An antibody Fv against a PDZ domain-containing protein

A lone tyrosine, set on a helix between a phenylalanine and a leucine, marked the site on the target, a PDZ domain-containing protein from Euteleostomi. Charged side chains bordered this hydrophobic stretch. Every structure and binding outcome described here was computed, and none was measured.

Target sequence: MSCKTQGVLLLCHPVTWQPSKDGERLIGRILLNKRMKDGSVPRDSGALLGLKVVGGKMTESGRLCAFITKVRKGSLADTVGHLRPGDQVLEWNGRFLQGATFKEVYNIILESKPEPQVELVVSRPIG

Starting Fv: VH: QVQLVQSGAEVKKPGASVKVSCKAFGYTDTYYIIHWVRQAPGQGLEWVGWILLKSGKANYAQKFQGRVTMTRDTSISTAYMELSRLRSDDTAVYYCARLDPSIVAFDIWGQGTMVTVSS VL: DIQMTQSPSSVSASVGDRVTIACRASESIDIDVNWYQQRPGKAPQLLIYAASNLLSGVPSRFSGSGSGTDFTLTINSLQPEDFATYYCQQHDWFPWTFGGGTKLEIK

Predicted complex (target, then binder):
Amino acid sequence: MSCKTQGVLLLCHPVTWQPSKDGERLIGRILLNKRMKDGSVPRDSGALLGLKVVGGKMTESGRLCAFITKVRKGSLADTVGHLRPGDQVLEWNGRFLQGATFKEVYNIILESKPEPQVELVVSRPIG
Amino acid sequence: QVQLVQSGAEVKKPGASVKVSCKAFGYTDTYYIIHWVRQAPGQGLEWVGWILLKSGKANYAQKFQGRVTMTRDTSISTAYMELSRLRSDDTAVYYCARLDPSIVAFDIWGQGTMVTVSS
Amino acid sequence: DIQMTQSPSSVSASVGDRVTIACRASESIDIDVNWYQQRPGKAPQLLIYAASNLLSGVPSRFSGSGSGTDFTLTINSLQPEDFATYYCQQHDWFPWTFGGGTKLEIK
């Protein structure tokens, strides 16, 4: 996520939550940045992101969906994203996960491991 | 049945590079992940990194970052690992292994490629 | 990184014996442990995934147990083909790491 200002303040928020259209869920847009304070980007640090997602789960809606299954305490997913096991992952780096198979989701998520940041769209029930 | 067949043994001098190939037979699916694991003589197993066959994206253990490059050619179902600026402590058997994402384990291994680095 | 400590480093045993090999993780890894067998001069082979699940085709004399930080591989009634080196491996977080191995030798 990048922020631009040009006489008008454009605010960038790494984590935003908004109600869904039907009011039943919260939709979170979350940017997790792996860059360290010294500007370096660690590689192969699944522990830094700290997030496990399983795709290809058939739900009562008849659609394959992806869900968070584990969040490592102290990780970016925990401390920045405030993500929870059970949250549905709708998008991962702009890629839609609804309808994707287990293997497709696994590949999409692993593809992001060497990248400096991950953008997620997640959904959780309001009550 | 799926089988991984690796290229033959290599003898190299310090400072050189080596490129090991790993060809898959019986594959019908590009969503498998190829990992590389090495084993120095008389030692245990050390993870080097992985490559996603479909996208070609790779991720390397920090120890090898800057010296290893993993690539693939999907038209011939082959993955490659290239290690540069070789040192004597890079002498090892290099294995490719398939990760099965459904069990998160290396269910199929290549036969190994001995790389010997000596002056 | 998650360190995997295997014990013992070697075991001498006879055909028919029961052997237990231990693996300890430096932090909780739930059940994210695999066990591999490596016969001399051969590539490793998967025996057990997710701490306790036998891969299809692996003899029932092999079993795995544990969760959290402490894991075991048990071989009941050793056979001649079981004399090999055994490795645990964690897959909770990268980098994936292996135990130092346990060499099982004939007595």
């Amino acid at each position: 996520m990048s922020c631009k200002t040009q006489g008008v303040l454009l605010l960038c928020h790494p984590v935003t939550w908004q109600p869904s259209k039907d009011g039943e869920r919260l939709i979170g847009r979350i940017l997790l940045n792996k860059r360290m304070k010294d500007g370096s980007v660690p590689r192969d640090s699944g522990a830094l992101l700290g997030l496990k997602v399983v795709g290809g789960k058939m739900t009562e809606s008849g659609r394959l969906c992806a869900f968070i299954t584990k969040v490592r305490k102290g990780s970016l997913a925990d401390t920045v994203g405030h993500l929870r096991p059970g949250d549905q992952v709708l998008e991962w780096n702009g890629r839609f996960l609804q309808g994707a198979t287990f293997k497709e989701v696994y590949n999409i998520i692993l593809e992001s491991k060497p990248e400096p940041q991950v953008e997620l769209v997640v959904s959780r029930p309001i009550g | 049945q799926v089988q991984l067949v690796q290229s033959g043994a290599e003898v190299k001098k310090p400072g050189a590079s080596v490129k090991v190939s790993c060809k898959a037979f019986g594959y019908t699916d590009t969503y498998y992940i190829i990992h590389w694991v090495r084993q120095a003589p008389g030692q245990g197993l050390e993870w080097v990194g992985w490559i996603l066959l479909k996208s070609g994206k790779a991720n390397y253990a920090q120890k090898f970052q800057g010296r290893v490059t993993m690539t693939r050619d999907t038209s011939i179902s082959t993955a490659y690992m290239e290690l540069s600026r070789l040192r004597s402590d890079d002498t090892a058997v290099y294995y490719c292994a398939r990760l099965d994402p459904s069990i998160v384990a290396f269910d199929i291994w290549g036969q190994g490629t001995m790389v010997t680095v000596s002056s | 990184d998650i360190q995997m400590t295997q014990s013992p480093s070697s075991v001498s045993a006879s055909v028919g014996d029961r052997v237990t090999i231990a693996c300890r993780a430096s932090e909780s890894i739930d059940i994210d442990v695999n066990w591999y067998q490596q016969r001399p001069g051969k590539a490793p082979q998967l025996l057990i995934y997710a701490a306790s699940n036998l891969l299809s085709g692996v003899p029932s004399r092999f079993s795995g147990s544990g969760s959290g930080t402490d894991f075991t591989l048990t071989i009941n009634s050793l056979q001649p083909e079981d004399f090999a080196t055994y490795y645990c491996q964690q897959h909770d977080w990268f980098p994936w790491t292996f135990g130092g191995g346990t060499k099982l030798e004939i007595k």

Residues were numbered sequentially along each chain, and those marked heavy or light belong to the antibody. In the starting model, the heavy chain covered the target helix bearing F102, Y106 and L110. Light W93 lay across target K52, K70 and R72, whose charges were met by acidic light-chain residues.

Round 1 combined heavy P101V and light F94E, which raised predicted affinity over the starting design. In CDR-H3, the valine rested against target F102 and Y106, as the proline had. In CDR-L3, the phenylalanine had leaned on target L110 and K113, whereas the glutamate formed a salt bridge with K113, and its backbone hydrogen-bonded to target S45. Charge pairing plausibly outweighed the lost hydrophobic contact, although neither substitution was tested alone. Both were kept, even though heavy Y31 lost part of its hold on the helix.

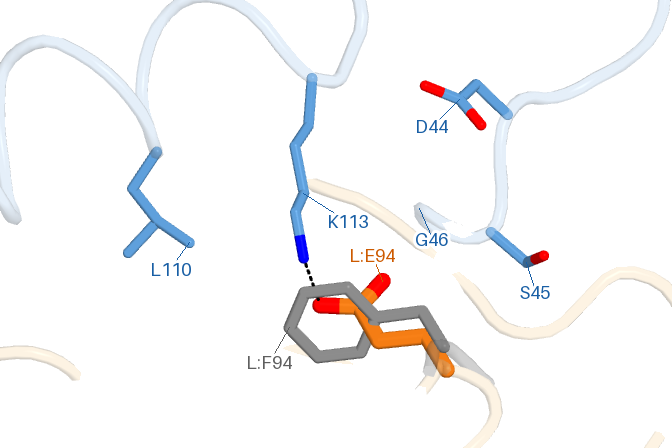
Light F94E is shown with the old side chain gray, the new one orange, and target residues including S45, L110 and K113 blue. Each close-up shows one of several predicted models, with close polar atoms joined by dashes; a bond that most other predictions lack is treated as absent in the text.

In round 2, heavy Y31F and heavy L52K were expected to leave engagement about the same. The CDR-H2 lysine retained the leucine's contacts with target L110 and E111, adding a salt bridge to E111 and a hydrogen bond to target N107. However, the CDR-H1 phenylalanine lost the tyrosine's contact with N107, and heavy D29 lost its salt bridge to target K103. Gains and losses may have cancelled, and the pair was dropped.

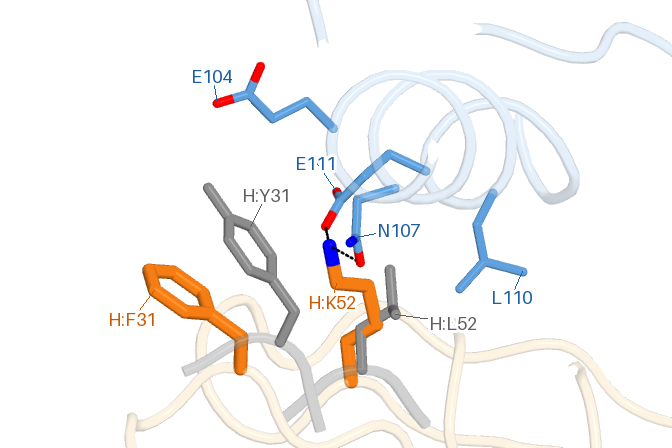
Heavy L52K and heavy Y31F are shown with target E104, N107, L110 and E111.

Following heavy S55N and heavy S102L in round 3, predicted binding was reduced. The serines had only grazed target E111 and F102, respectively; now the asparagine hydrogen-bonded to E111 and the leucine lay against F102. Elsewhere, heavy L52 parted from target L110 and heavy Q62 from target R43. The larger side chains perhaps disturbed the surrounding fit, and neither was retained.

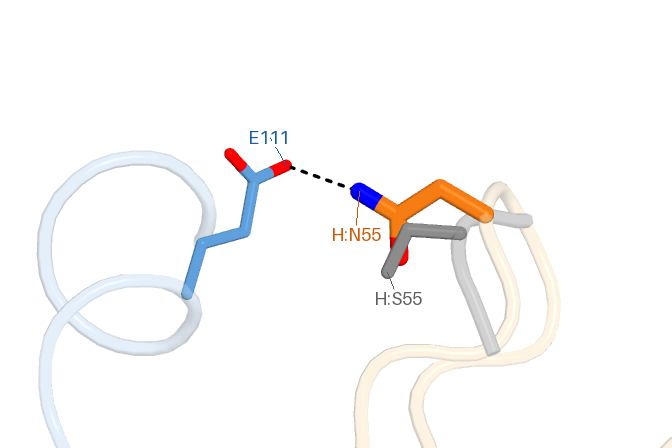
Heavy S55N is shown with target E111.

With light D30Q and light W93Q in place in round 4, the binder was predicted to underperform the best design so far. In CDR-L1, a salt bridge to target K70 gave way to simple packing and a hydrogen bond to the backbone of target T69. The tryptophan had spanned target G46, G50, L51, K52, K70 and R72, but its replacement only hydrogen-bonded to R72. Losing the broad ring or the charge probably mattered, and both substitutions were discarded.

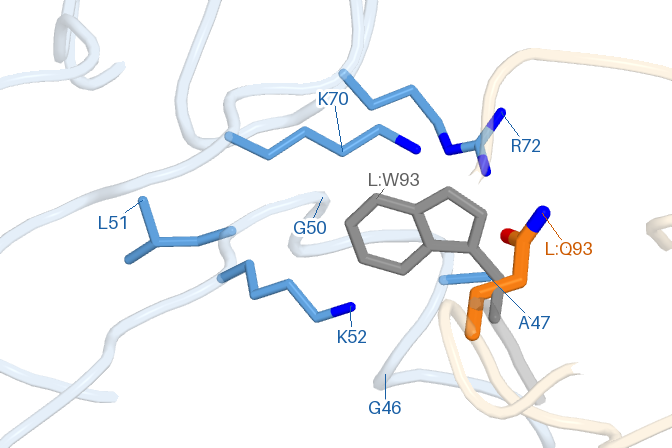
Light W93Q is shown with target G46, A47, G50, L51, K52, K70 and R72.

Round 5 introduced heavy Y31Q and light D30R, which held predicted affinity near that of the best design so far. The glutamine scarcely reached target N107, where the tyrosine had rested, and the arginine gave up the salt bridge to target K70 without finding a steady partner. Either those contacts were dispensable, or new packing of heavy V104 against target F102 and Y106 may have compensated. The pair was not adopted.

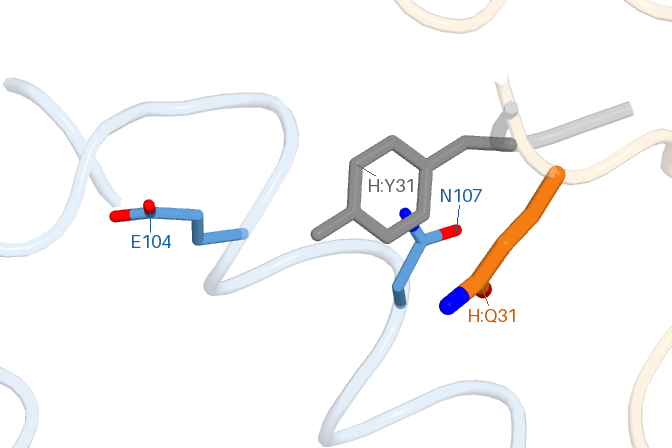
Heavy Y31Q is shown with target E104 and N107.

When the binder took on heavy W50A and light P95I in round 6, its modelled engagement was severely impaired. The CDR-H2 tryptophan had covered target L110 and K113, while the CDR-L3 proline had only brushed target S45. The variant could not be placed reliably, so its contacts were unknown. Removing the large ring may have left a cavity, or replacing the proline may have reshaped its loop. Both were rejected.

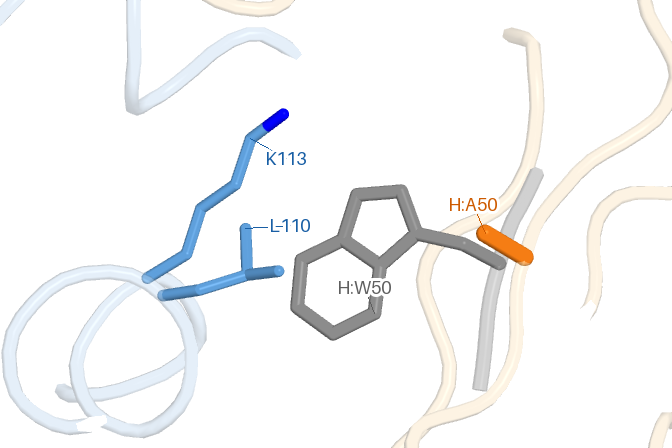
Heavy W50A is shown with target L110 and K113.

After heavy S102M and light D92W in round 7, computed binding fell. The methionine settled against target F102, which the serine had hardly reached. The tryptophan preserved a backbone hydrogen bond to target K52 but forfeited the aspartate's salt bridges to K52 and K70, and it took over the packing on K70 from light W93. These lysines seemed to prefer a carboxylate, though bulk at heavy position 102 could also have contributed. Neither substitution stayed.

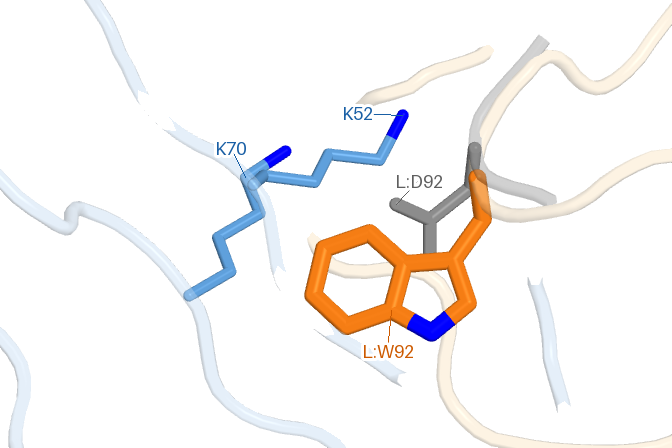
Light D92W is shown with target K52 and K70.

Carrying heavy A58T and light E94F in round 8, the binder was predicted to fall far behind the best design so far. Heavy position 58 remained at the fringe of target P114. The restored phenylalanine kept the backbone bonds to target S45 and lay against target L110 and K113, but it could form no salt bridge. This pointed to the glutamate's charge as valuable, without excluding an effect of the threonine. The pair was set aside.

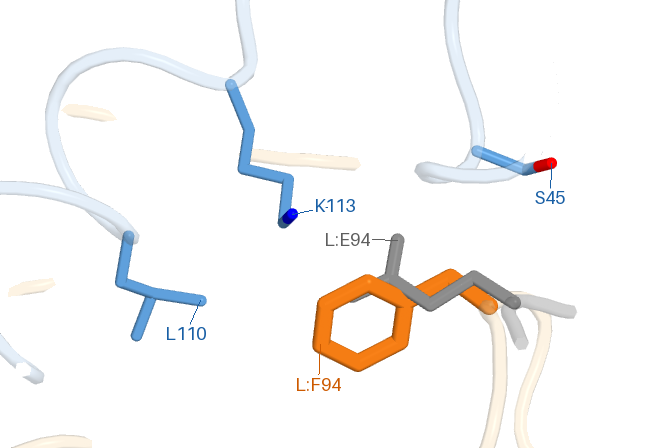
Light E94F is shown with target S45, L110 and K113.

In round 9, heavy L52I and heavy V104I raised predicted affinity above that of the best design so far. Heavy I52 met target L110 and E111, as the leucine had. In CDR-H3, the valine had only skimmed target Y106, whereas the isoleucine, one carbon larger, pressed against both F102 and Y106. Light S28 also gained a backbone hydrogen bond to target K70. Better filling of the aromatic patch was a reasonable explanation, but the credit belonged to the pair, and both were carried forward.

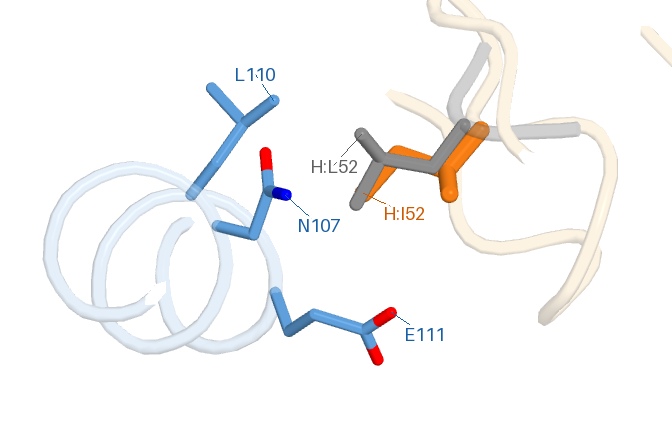
Heavy L52I is shown with target N107, L110 and E111.

Round 10 brought heavy L99W and light H91Y, and engagement was expected to be roughly preserved. The CDR-H3 tryptophan kept the leucine's packing on target Y106 and added a hydrogen bond, but heavy I104 lost contact with that ring, suggesting competition for space. Light position 91 stayed marginal to target K52. The best design so far was unchanged.

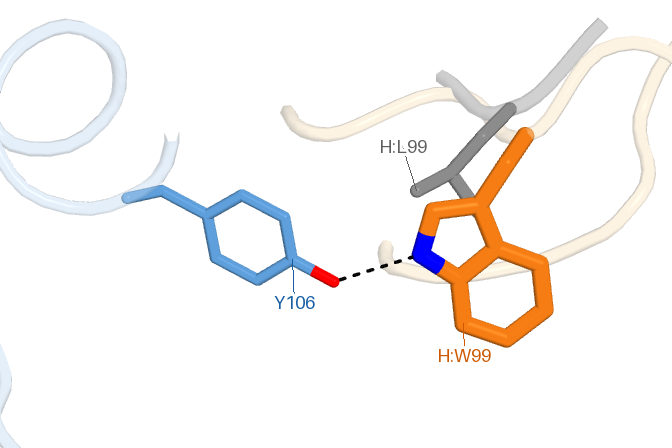
Heavy L99W is shown with target Y106.

Following light D32Q and light E94H in round 11, predicted binding was sharply reduced. The glutamine hydrogen-bonded to target K52, which the aspartate had only grazed. The histidine remained against target S45 and K113 but lacked the salt bridge. A mostly neutral ring was probably a poor stand-in for glutamate beside a lysine, and the pair was dropped.

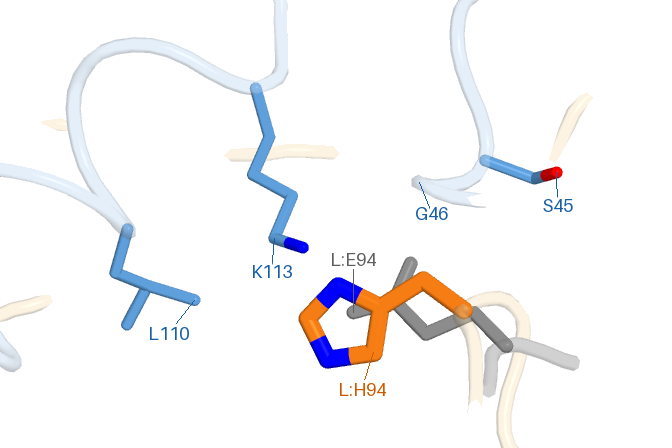
Light E94H is shown with target S45, G46, L110 and K113.

With light I29D and light D92R in round 12, the binder was modelled as weaker than the best design so far. The new CDR-L1 aspartate paired with target R72, whereas the isoleucine had merely skirted target K70. The arginine, however, lost the salt bridges to target K52 and K70 and the backbone bond to K52. Positive charge among these lysines was likely unfavorable, and neither substitution was kept.

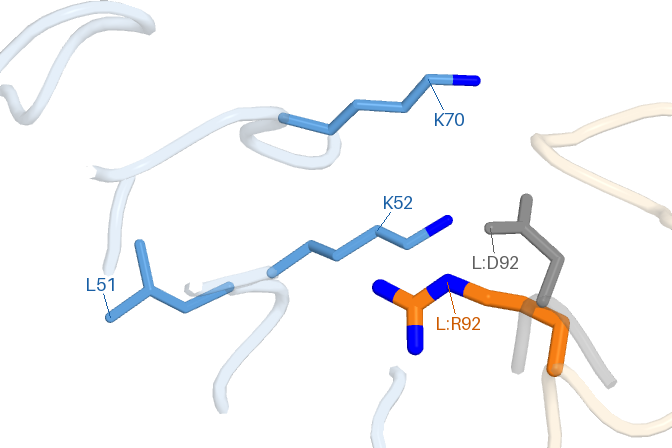
Light D92R is shown with target L51, K52 and K70.

Round 13 paired heavy I33A with light E94T, which lowered predicted affinity far below that of the best design so far. The CDR-H1 isoleucine had rested on target L110, and the glutamate had paired with target K113. No dependable arrangement of the complex emerged, so the shorter reach of alanine and the neutrality of threonine remained only possible causes. Both were discarded.

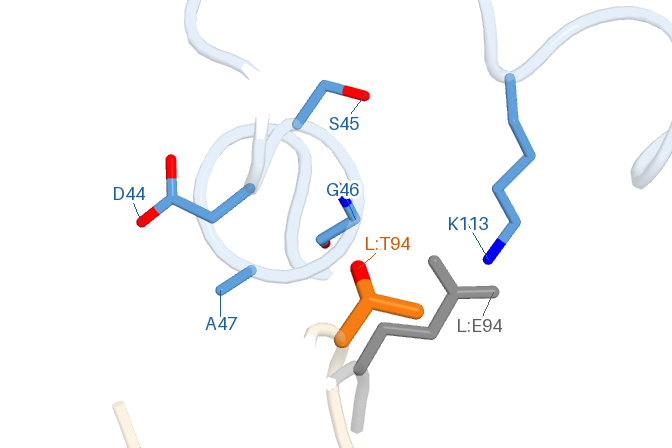
Light E94T is shown with target D44, S45, G46, A47 and K113.

When the binder took on heavy Y31F and heavy V101I in round 14, its predicted engagement was about the same. The phenylalanine again lost touch with target N107, while the isoleucine added target F102 to the valine's contacts with K103 and Y106. The exchange appeared even and was not adopted.

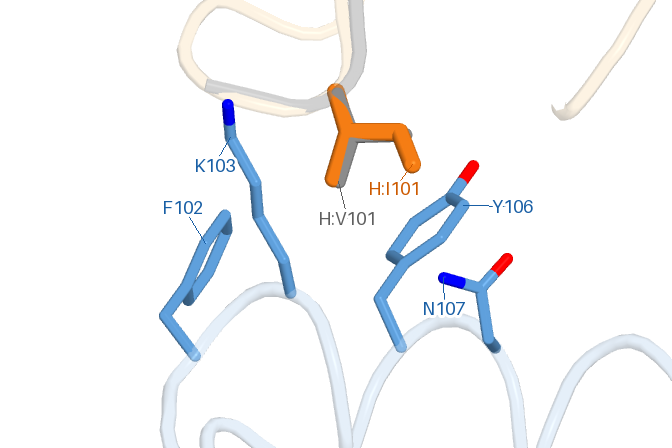
Heavy V101I is shown with target F102, K103, Y106 and N107.

The best design overall came from round 9 and carried heavy L52I, heavy P101V, heavy V104I and light F94E. It was predicted to bind far better than the starting Fv, with moderate confidence in the modelled interface.

Final Fv: VH: QVQLVQSGAEVKKPGASVKVSCKAFGYTDTYYIIHWVRQAPGQGLEWVGWIILKSGKANYAQKFQGRVTMTRDTSISTAYMELSRLRSDDTAVYYCARLDVSIIAFDIWGQGTMVTVSS VL: DIQMTQSPSSVSASVGDRVTIACRASESIDIDVNWYQQRPGKAPQLLIYAASNLLSGVPSRFSGSGSGTDFTLTINSLQPEDFATYYCQQHDWEPWTFGGGTKLEIK

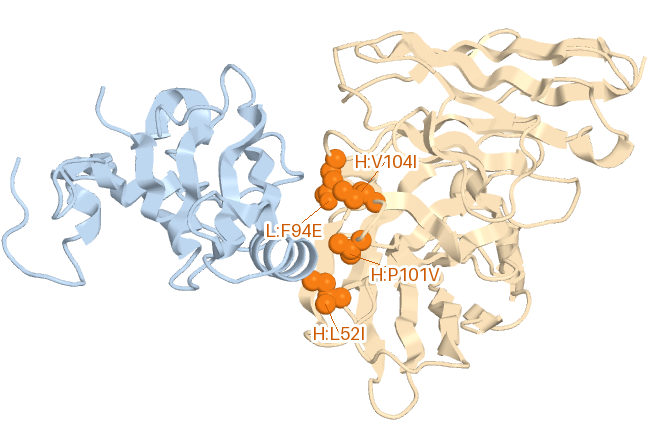
The final complex is shown with the target pale blue, the binder pale orange, and side chains that differ from the start as orange spheres.

The predictions favored hydrophobic cover for the target helix: aliphatic side chains at heavy positions 101 and 104 around target Y106, leucine or tryptophan at heavy 99, and heavy I33, W50 and I52 around target L110. Beside this, they favored a broad aromatic ring flanked by acids, with light W93 across the target's strands and loops, light D92 facing target K52 and K70, and light E94 facing target K113. Heavy Y31 appeared more tolerant of change.

Because substitutions came in pairs, the warnings remained inferences. The predictions argued against removing the charge at light 92 or 94, shrinking heavy I33, heavy W50 or light W93, and enlarging heavy S102. A new hydrogen bond or salt bridge elsewhere did not make up for losing these central interactions.